Biochemist: The target is an Activator of Hsp90 ATPase homologue 1/2-like C-terminal domain-containing protein.

Target sequence: MNPDRIEKEVVLKAPLERVWRAISDADEFGQWFGVRFDGPFVPGTSVTGVMTPTAVDEEVAKAQQPYAGQADRWQIVAVEPPRRLAFRWHPFGVEDGEDEASQPTTLVEFTLEDTSGGVLLRIVESGFEAIPAARRQSAFEGNSEGWSAQTELIRKYLTLSEKM

Starting minibinder: MRAFAEEVAEAAEDKDLTEEELKAFAQRAFDRRFSSKKYQLNYVGLRENEDGSYSLFISAGRKNRSGYGYSGFYLFIFKFRKR

Co-folded model of the target and the binder:
């Protein structure tokens, strides 16, 4: 059975507006995620993200280093302050000889909700059924592991950034 | 790729291995499962956390593919306590 949906949650101990900036500002997003963007997140546009090891965890940065310099185009779907960021990307990548525009994408949605314990960040990636069956499971498994790591990276980022 | 990563995590948890021994174990386990012409083990690291638990970091994937994004990249992080 191939699930169509990854869902991860983390409660962040920071004000809603601070968490919103950490996900909606492309430079901040890139610091914890491990990517450098060539422009801001604007709905209806695309930005190129180049892998650039995370600033917030030395061991994760070492694990990411072999892929530094690889790029993907992120299609920005929504930037709805202060609660929703959505984009589409290529979870399995594009094979040699394939046209990027013809390849399947998945939708990634970040949502924020105030709770008594902090800000609940929910990350949902969906649409894996559009990926050819031969590649679908590895894309789902890889991204599920990746999002688990990312919830800890943004938590660490918010802690480190309060020490100015 | 998960089966490989889980084998390494079990060894880290169950055996009294140094980081160097764990890296060697991981390389042998990887080589048993994947062709060195197509795949590579990129990183294995072990960190002892302040609470006495350990975090194991593994990255692996396809060698030298033309492409972009996260194609062929796997990153596993396991947290455990030694037995």
């Amino acid at each position: 059975m191939n699930p169509d949906r990854i869902e991860k949650e983390v409660v962040l101990k920071a004000p809603l507006e601070r968490v919103w900036r950490a996900i909606s500002d492309a430079d901040e997003f890139g610091q914890w995620f491990g990517v450098r963007f060539d422009g801001p997140f604007v709905p209806g546009t695309s930005v190129t993200g180049v892998m650039t090891p995370t600033a917030v965890d030395e061991e994760v940065a070492k694990a990411q280093q072999p892929y530094a310099g690889q790029a993907d185009r992120w299609q920005i779907v929504a930037v709805e302050p202060p609660r929703r960021l959505a984009f589409r990307w290529h979870p399995f990548g594009v094979e040699d000889g394939e046209d990027e525009a013809s390849q399947p994408t998945t939708l990634v949605e970040f949502t924020l909700e105030d709770t008594s314990g902090g800000v609940l960040l929910r990350i949902v990636e969906s649409g894996f059924e559009a990926i050819p069956a031969a590649r679908r499971q590895s894309a789902f498994e890889g991204n599920s592991e990746g999002w688990s790591a990312q919830t800890e990276l943004i938590r660490k980022y918010l802690t480190l950034s309060e020490k100015m | 790729m998960r089966a490989f990563a889980e084998e390494v995590a079990e060894a880290a948890e169950d055996k009294d291995l140094t980081e160097e021994e764990l890296k060697a174990f991981a390389q042998r386990a990887f080589d048993r499962r994947f062709s060195s012409k197509k795949y590579q083990l990129n990183y294995v690291g072990l960190r002892e956390n302040e609470d006495g638990s350990y975090s194991l970091f593994i990255s692996a994937g396809r060698k030298n593919r033309s492409g972009y994004g996260y194609s062929g990249f796997y990153l596993f992080i396991f947290k455990f306590r030694k037995r």

Structural biologist: All structures and outcomes here are predicted rather than measured, so real binding may differ.

Biochemist: What does the first trial, R47M+R62V, do?

Structural biologist: Predicted affinity is lower. R47, on the binder's first strand, forms a salt bridge with target D57, whereas neutral methionine only rests against target E59. Position 62, on the second strand, hardly reaches the target with either side chain. The lost charge pair is the likelier cause, and the starting design stays.

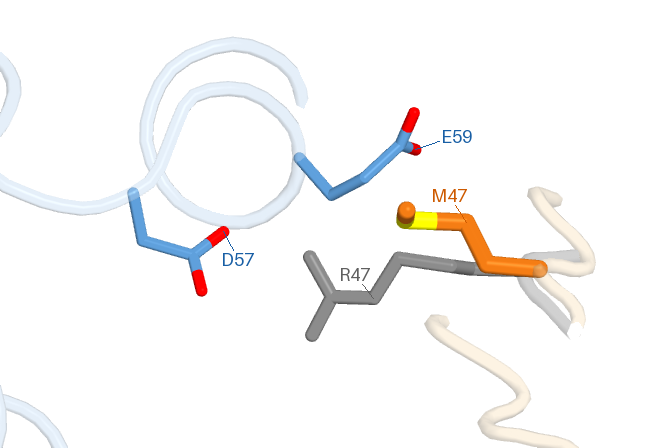
R47M beside target D57 and E59, with the old side chain gray, the new one orange and target residues blue. Dashes in these pictures mark polar contacts in a single prediction; a bond that most other predictions lack is treated as absent in the text.

Biochemist: And R47E+F57Y?

Structural biologist: This variant is predicted to bind more weakly than the start. Glutamate gives up the bridge to target D57 and lies against target E59, where like charges may repel. On the binder's second strand, Y57 covers target E59 and V60 just as phenylalanine does.

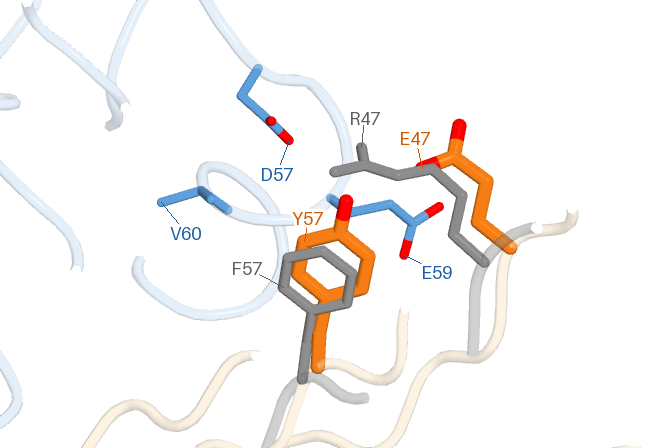
F57Y and R47E with target D57, E59 and V60.

Biochemist: What about R47N+G69A?

Structural biologist: The pair is expected to hurt considerably. Asparagine also touches target E59 without bridging to D57. In the binder's loop, G69 has a backbone hydrogen bond with target A71, while alanine leans on target Q70 instead. The added methyl may restrict the loop, though either edit could be responsible.

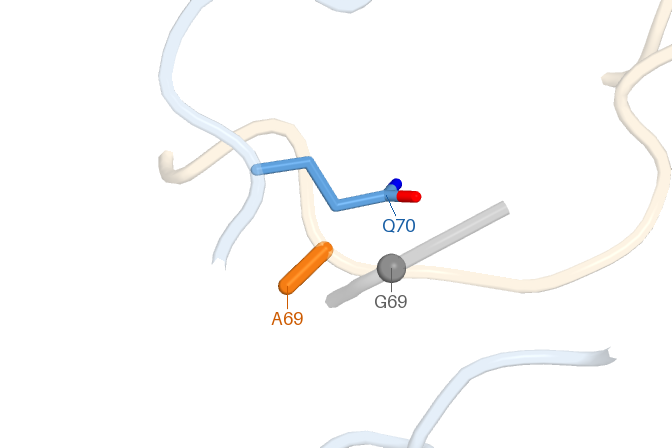
G69A near target Q70, with the old binder laid onto the new pose.

Biochemist: How does R2K+F73Y fare?

Structural biologist: Predicted affinity is higher, making this the best design so far. In the binder's first helix, K2 keeps the salt bridge to target E145 and adds a hydrogen bond involving backbone with target E141. On the third strand, the ring at 73 stays against target Y67 but trades target Q64 for M51, a plausible partner for an aromatic ring. Binder Y68 also gains hydrogen bonds to target R73 and V94. Both edits carry forward, with the credit undivided.

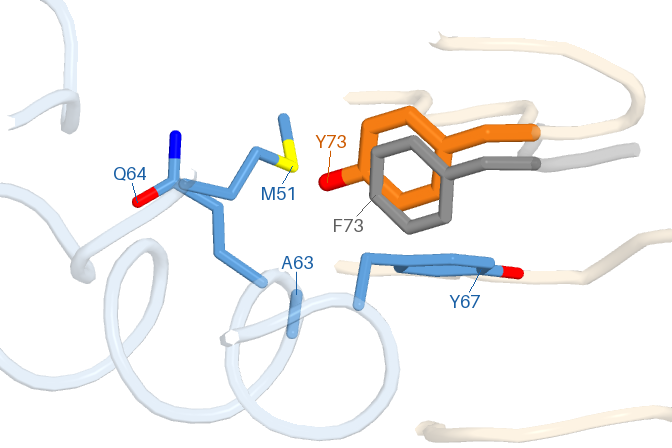
F73Y with target M51, A63, Q64 and Y67.

Biochemist: What happens with A60D+R65E on that design?

Structural biologist: It is predicted to bind much more weakly, and no reliable placement emerges. Beforehand, A60 on the binder's second strand hydrogen-bonds through its backbone to target Y67, and loop residue R65 only grazes the target. Two added acids may suit this acidic surface poorly.

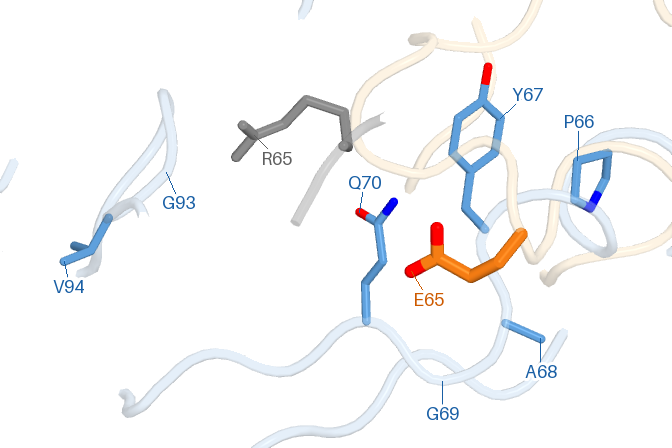
R65E laid onto the earlier pose, near target Y67, Q70, G93 and V94.

Biochemist: And F34Y+S71T?

Structural biologist: These edits are expected to help, and both join the best design so far. On the binder's third strand, S71 touches target F92 and bonds to its backbone. T71 instead pairs backbone to backbone with target G93 and rests on E95, perhaps because branched threonine favors an extended strand. Binder N64 and R65 gain contacts with target D96 and E95, respectively, while binder Y68 loses several. Loop position 34 has no lasting contact either way, though its contribution isn't isolated.

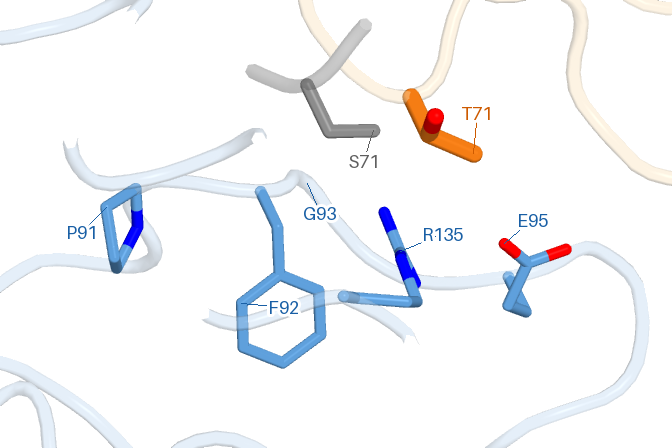
S71T with target P91, F92, G93, E95 and R135.

Biochemist: What comes of Q40E+Y68L?

Structural biologist: It is predicted to bind more tightly and becomes the best design so far. The contacts don't explain why. Before and after, binder position 40 on the first strand has no persistent partner, and loop position 68 merely brushes target D96.

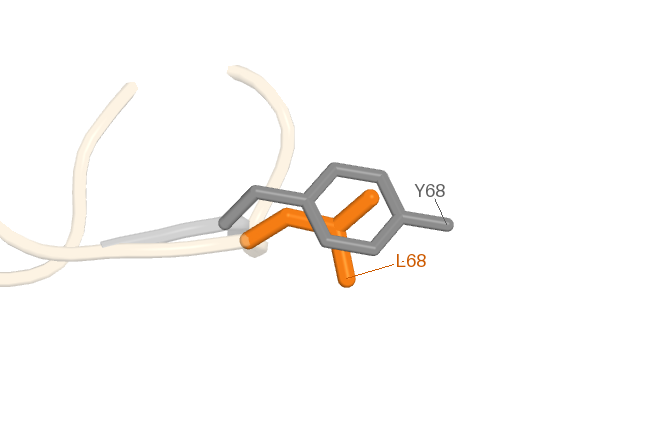
Y68L, with no target residue close enough to be drawn.

Biochemist: K2R+Y73F restores two starting residues. What follows?

Structural biologist: Predicted affinity is much lower. Binder R2 still bridges to target E145, and F73 still sits against target M51 and Y67. Elsewhere, though, binder S59 loses its hydrogen bond and packing with target Y67, while binder Y70 gains contacts with target F33 and M51. The lysine and tyrosine pair may therefore matter through how it seats other residues.

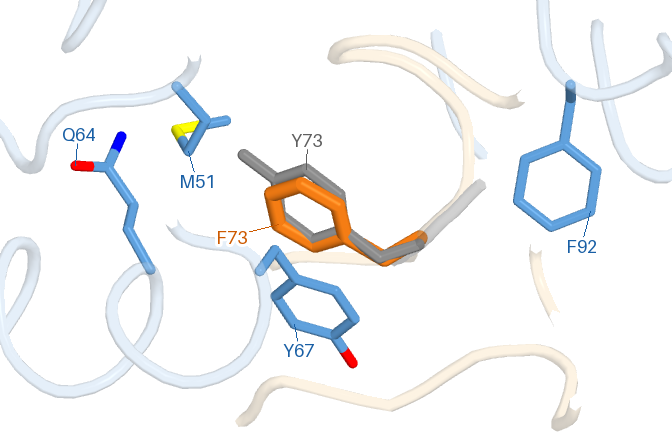
Y73F with target M51, Q64, Y67 and F92.

Biochemist: How about R62E+Y73G?

Structural biologist: That is expected to hurt badly. In the best design so far, binder R62 lies on target F92 and forms a salt bridge with E95, and glutamate keeps neither contact. Glycine at 73 removes the ring that covers target M51 and Y67. The binder shifts, plausibly because it loses charge pairing and packing together.

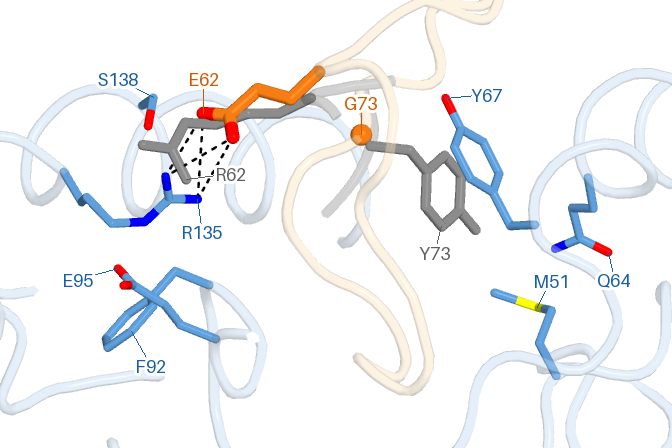
Y73G and R62E with target residues including M51, Y67, F92 and E95.

Biochemist: What does E40Q+G72H give?

Structural biologist: It gives lower predicted affinity. On the binder's third strand, G72 scarcely meets target F92, whereas histidine presses against it and bonds to the backbone of target P91. Binder Y74 loses its own contact with F92, so histidine may displace a more useful partner. Position 40 still has no regular contact, but its reversal could contribute.

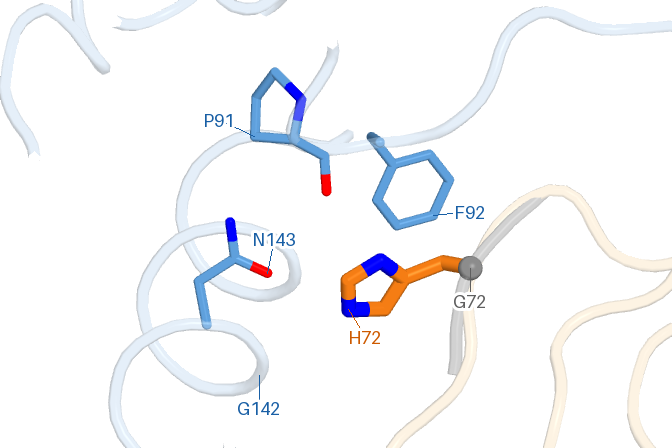
G72H with target P91, F92, G142 and N143.

Biochemist: And Y74R+L75F, further along that strand?

Structural biologist: The variant is predicted to bind far more weakly. Binder Y74 fits against target F92, S138 and G142 and hydrogen-bonds to S138. Arginine keeps only G142 of these and bridges to target E141. Phenylalanine at 75 adds target V60 and A63 to leucine's contact with A149. However, the binder moves, and its K2 and S59 lose their bonds to target E145 and Y67. The new contacts apparently cost more than they return.

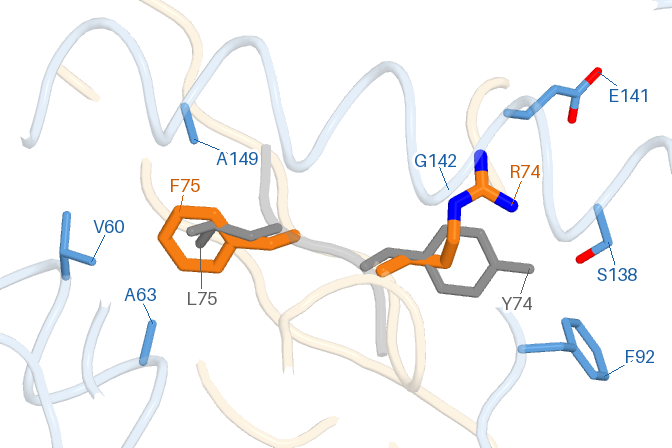
Y74R and L75F with target V60, A63, F92, S138, E141, G142 and A149.

Biochemist: What is the result for S66N+Y70F in the binder's loop?

Structural biologist: Predicted affinity is far lower. N66 touches target D96 but lacks serine's hydrogen bond to it. The ring at 70 leaves target Y67 and Q70 for the hydrophobic F33, M51 and W89. The pose changes, breaking the bonds from binder S59 and A60 to target Y67 and from binder R62 to target E95. Without its hydroxyl, the ring may settle where it pulls the rest out of place.

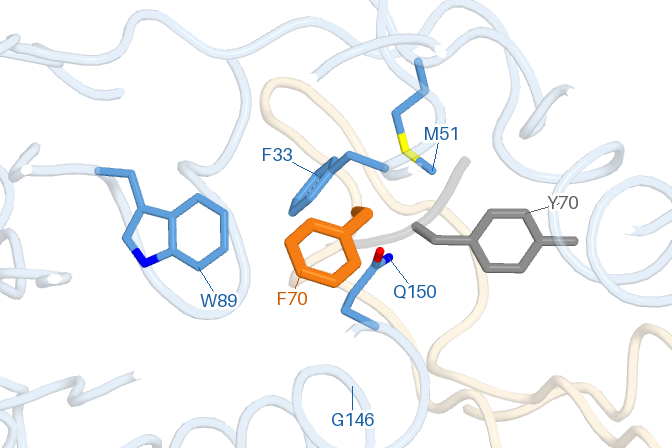
Y70F near target F33, M51 and W89, with the old binder laid onto the new pose.

Biochemist: What about K2R+N42D?

Structural biologist: These are expected to hurt greatly, and the binder's position becomes uncertain. N42, on its first strand, normally nestles against target P66 and Y67 and hydrogen-bonds to Y67. Aspartate brings a charge and lacks the amide donor, which may fit poorly there. K2R also alters the partner of target E145, so the blame can't be assigned.

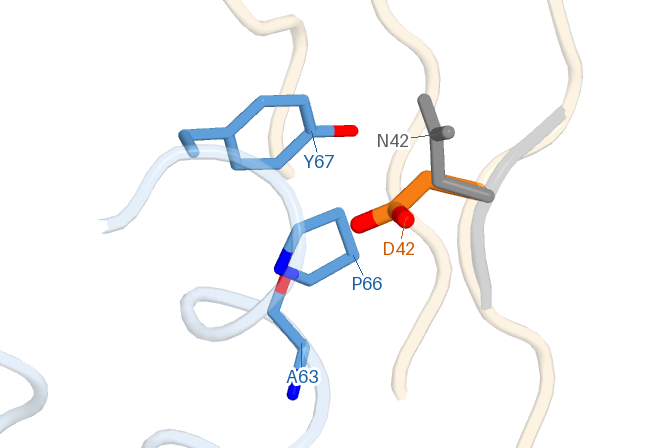
N42D laid onto the earlier pose, with target A63, P66 and Y67.

Biochemist: How does N64H+L68I compare?

Structural biologist: It is predicted to bind much more weakly than the best design so far. In the binder's loop, N64 touches and hydrogen-bonds to target D96, while histidine finds no stable partner. I68 gains a contact with target V94, which seemingly can't replace that polar attachment.

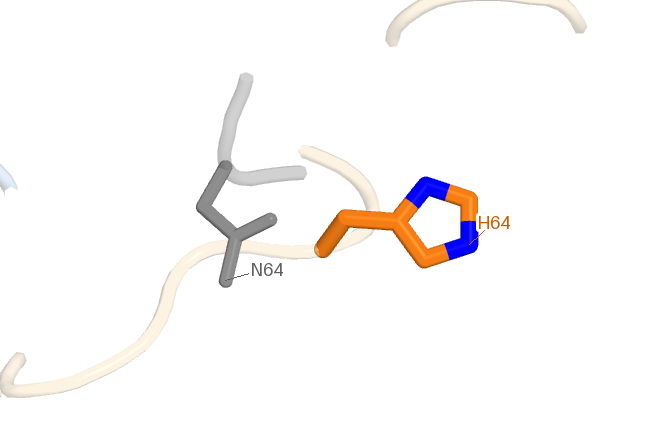
N64H, with the old binder laid onto the new pose and no target residue near enough to draw.

Biochemist: And S59W+T71Q?

Structural biologist: Predicted affinity is much lower, with no dependable pose. Binder S59, on the second strand, tucks against target A63 and Y67 and hydrogen-bonds to both, so tryptophan probably lacks room. Glutamine at 71 might also disturb the backbone pairing with target G93.

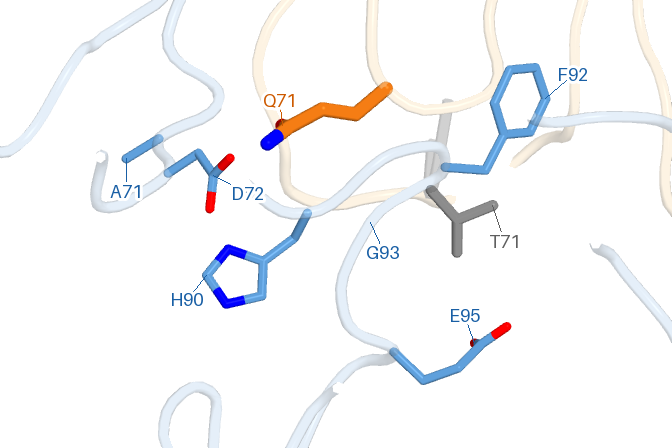
T71Q laid onto the earlier pose, near target H90, F92, G93 and E95.

Biochemist: What does K2H+A60V do?

Structural biologist: It is expected to hurt severely, and again the binder can't be placed with confidence. Histidine is shorter than lysine and mostly neutral, so it is probably a poor partner for target E145. Valine, like aspartate earlier, enlarges binder position 60 and may disrupt its backbone bond to target Y67.

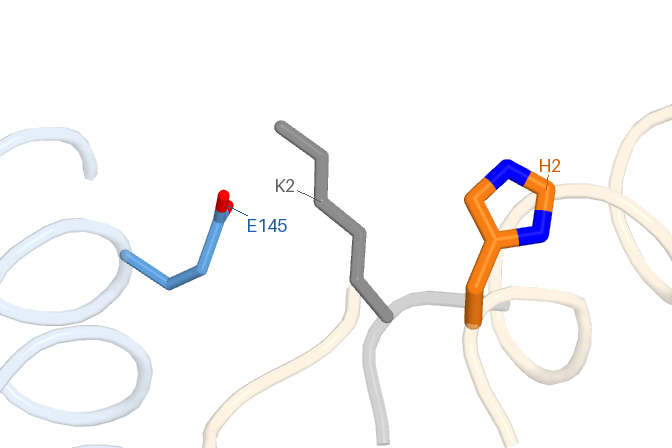
K2H laid onto the earlier pose, with target E145.

Biochemist: How about Y39S+R47V?

Structural biologist: This one is predicted to bind far more weakly. Binder V47 keeps the contact with target E59 but can't bridge to D57. On the same strand, Y39 only skims target S138, and serine has no consistent contact. Bonds from binder S59 to target Y67 and binder T71 to target G93 also vanish, suggesting wider loosening.

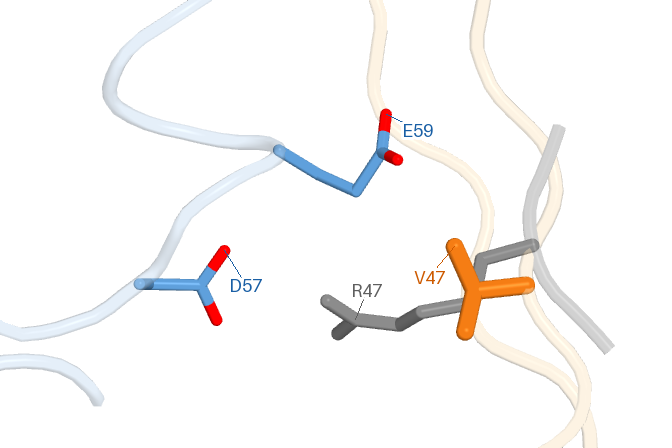
R47V with target D57 and E59.

Biochemist: And Y39S+R47K?

Structural biologist: Predicted affinity is again far lower. Despite its positive charge, binder K47 only touches target E59 and misses the bridge to D57. The binder shifts, parting its S59 from target Y67 and its R62 from target F92. Arginine's reach and forked tip may be needed, although Y39S, which again makes no lasting contact, could account for part of both results.

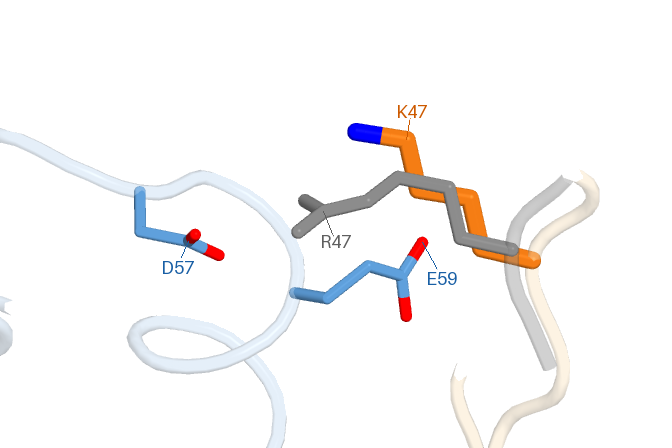
R47K with target D57 and E59.

Biochemist: Which design is best overall?

Structural biologist: The one carrying R2K+F34Y+Q40E+Y68L+S71T+F73Y. It is predicted to bind much more tightly than the start, with a confidently modelled interface.

Final sequence: MKAFAEEVAEAAEDKDLTEEELKAFAQRAFDRRYSSKKYELNYVGLRENEDGSYSLFISAGRKNRSGLGYTGYYLFIFKFRKR

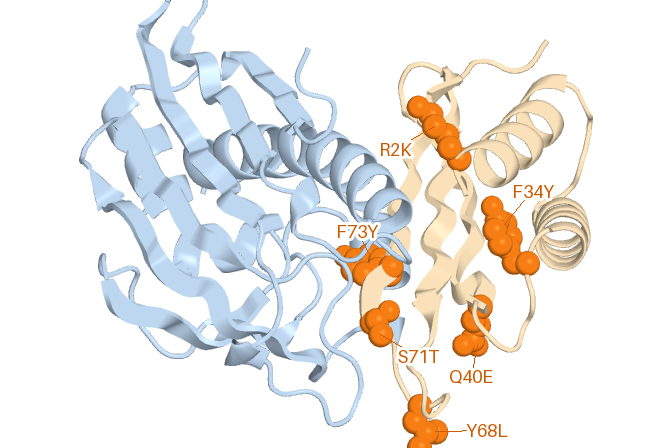
The final complex, with the target pale blue, the binder pale orange and side chains that differ from the start as orange spheres.

Biochemist: So what does this target want from a binder?

Structural biologist: The predictions favor positive side chains facing its acids: binder K2 at target E145, R47 at D57, R62 at E95 and R65 at E98. Small polar residues, binder N64 and S66, supply hydrogen bonds to target D96.

Target Y67 is a hub, hydrogen-bonded by the binder's compact N42, S59 and A60 and flanked by its Y70 and Y73. Tyrosine is also favored at binder 74, against target F92 and S138, and threonine at 71, where the backbone pairs with target G93. The binder's Y43, F57, L75 and F76 add aromatic and hydrophobic packing on the target's helices.

Because the edits come in pairs, single-position lessons remain inferences. Still, the predictions argue against replacing binder R47, enlarging positions 59, 60 or 72, placing acids at 42, 60, 62 or 65, and giving up the tyrosines at 70, 73 and 74. They also disfavor new contacts that come at the expense of the hydrogen bonds around target Y67.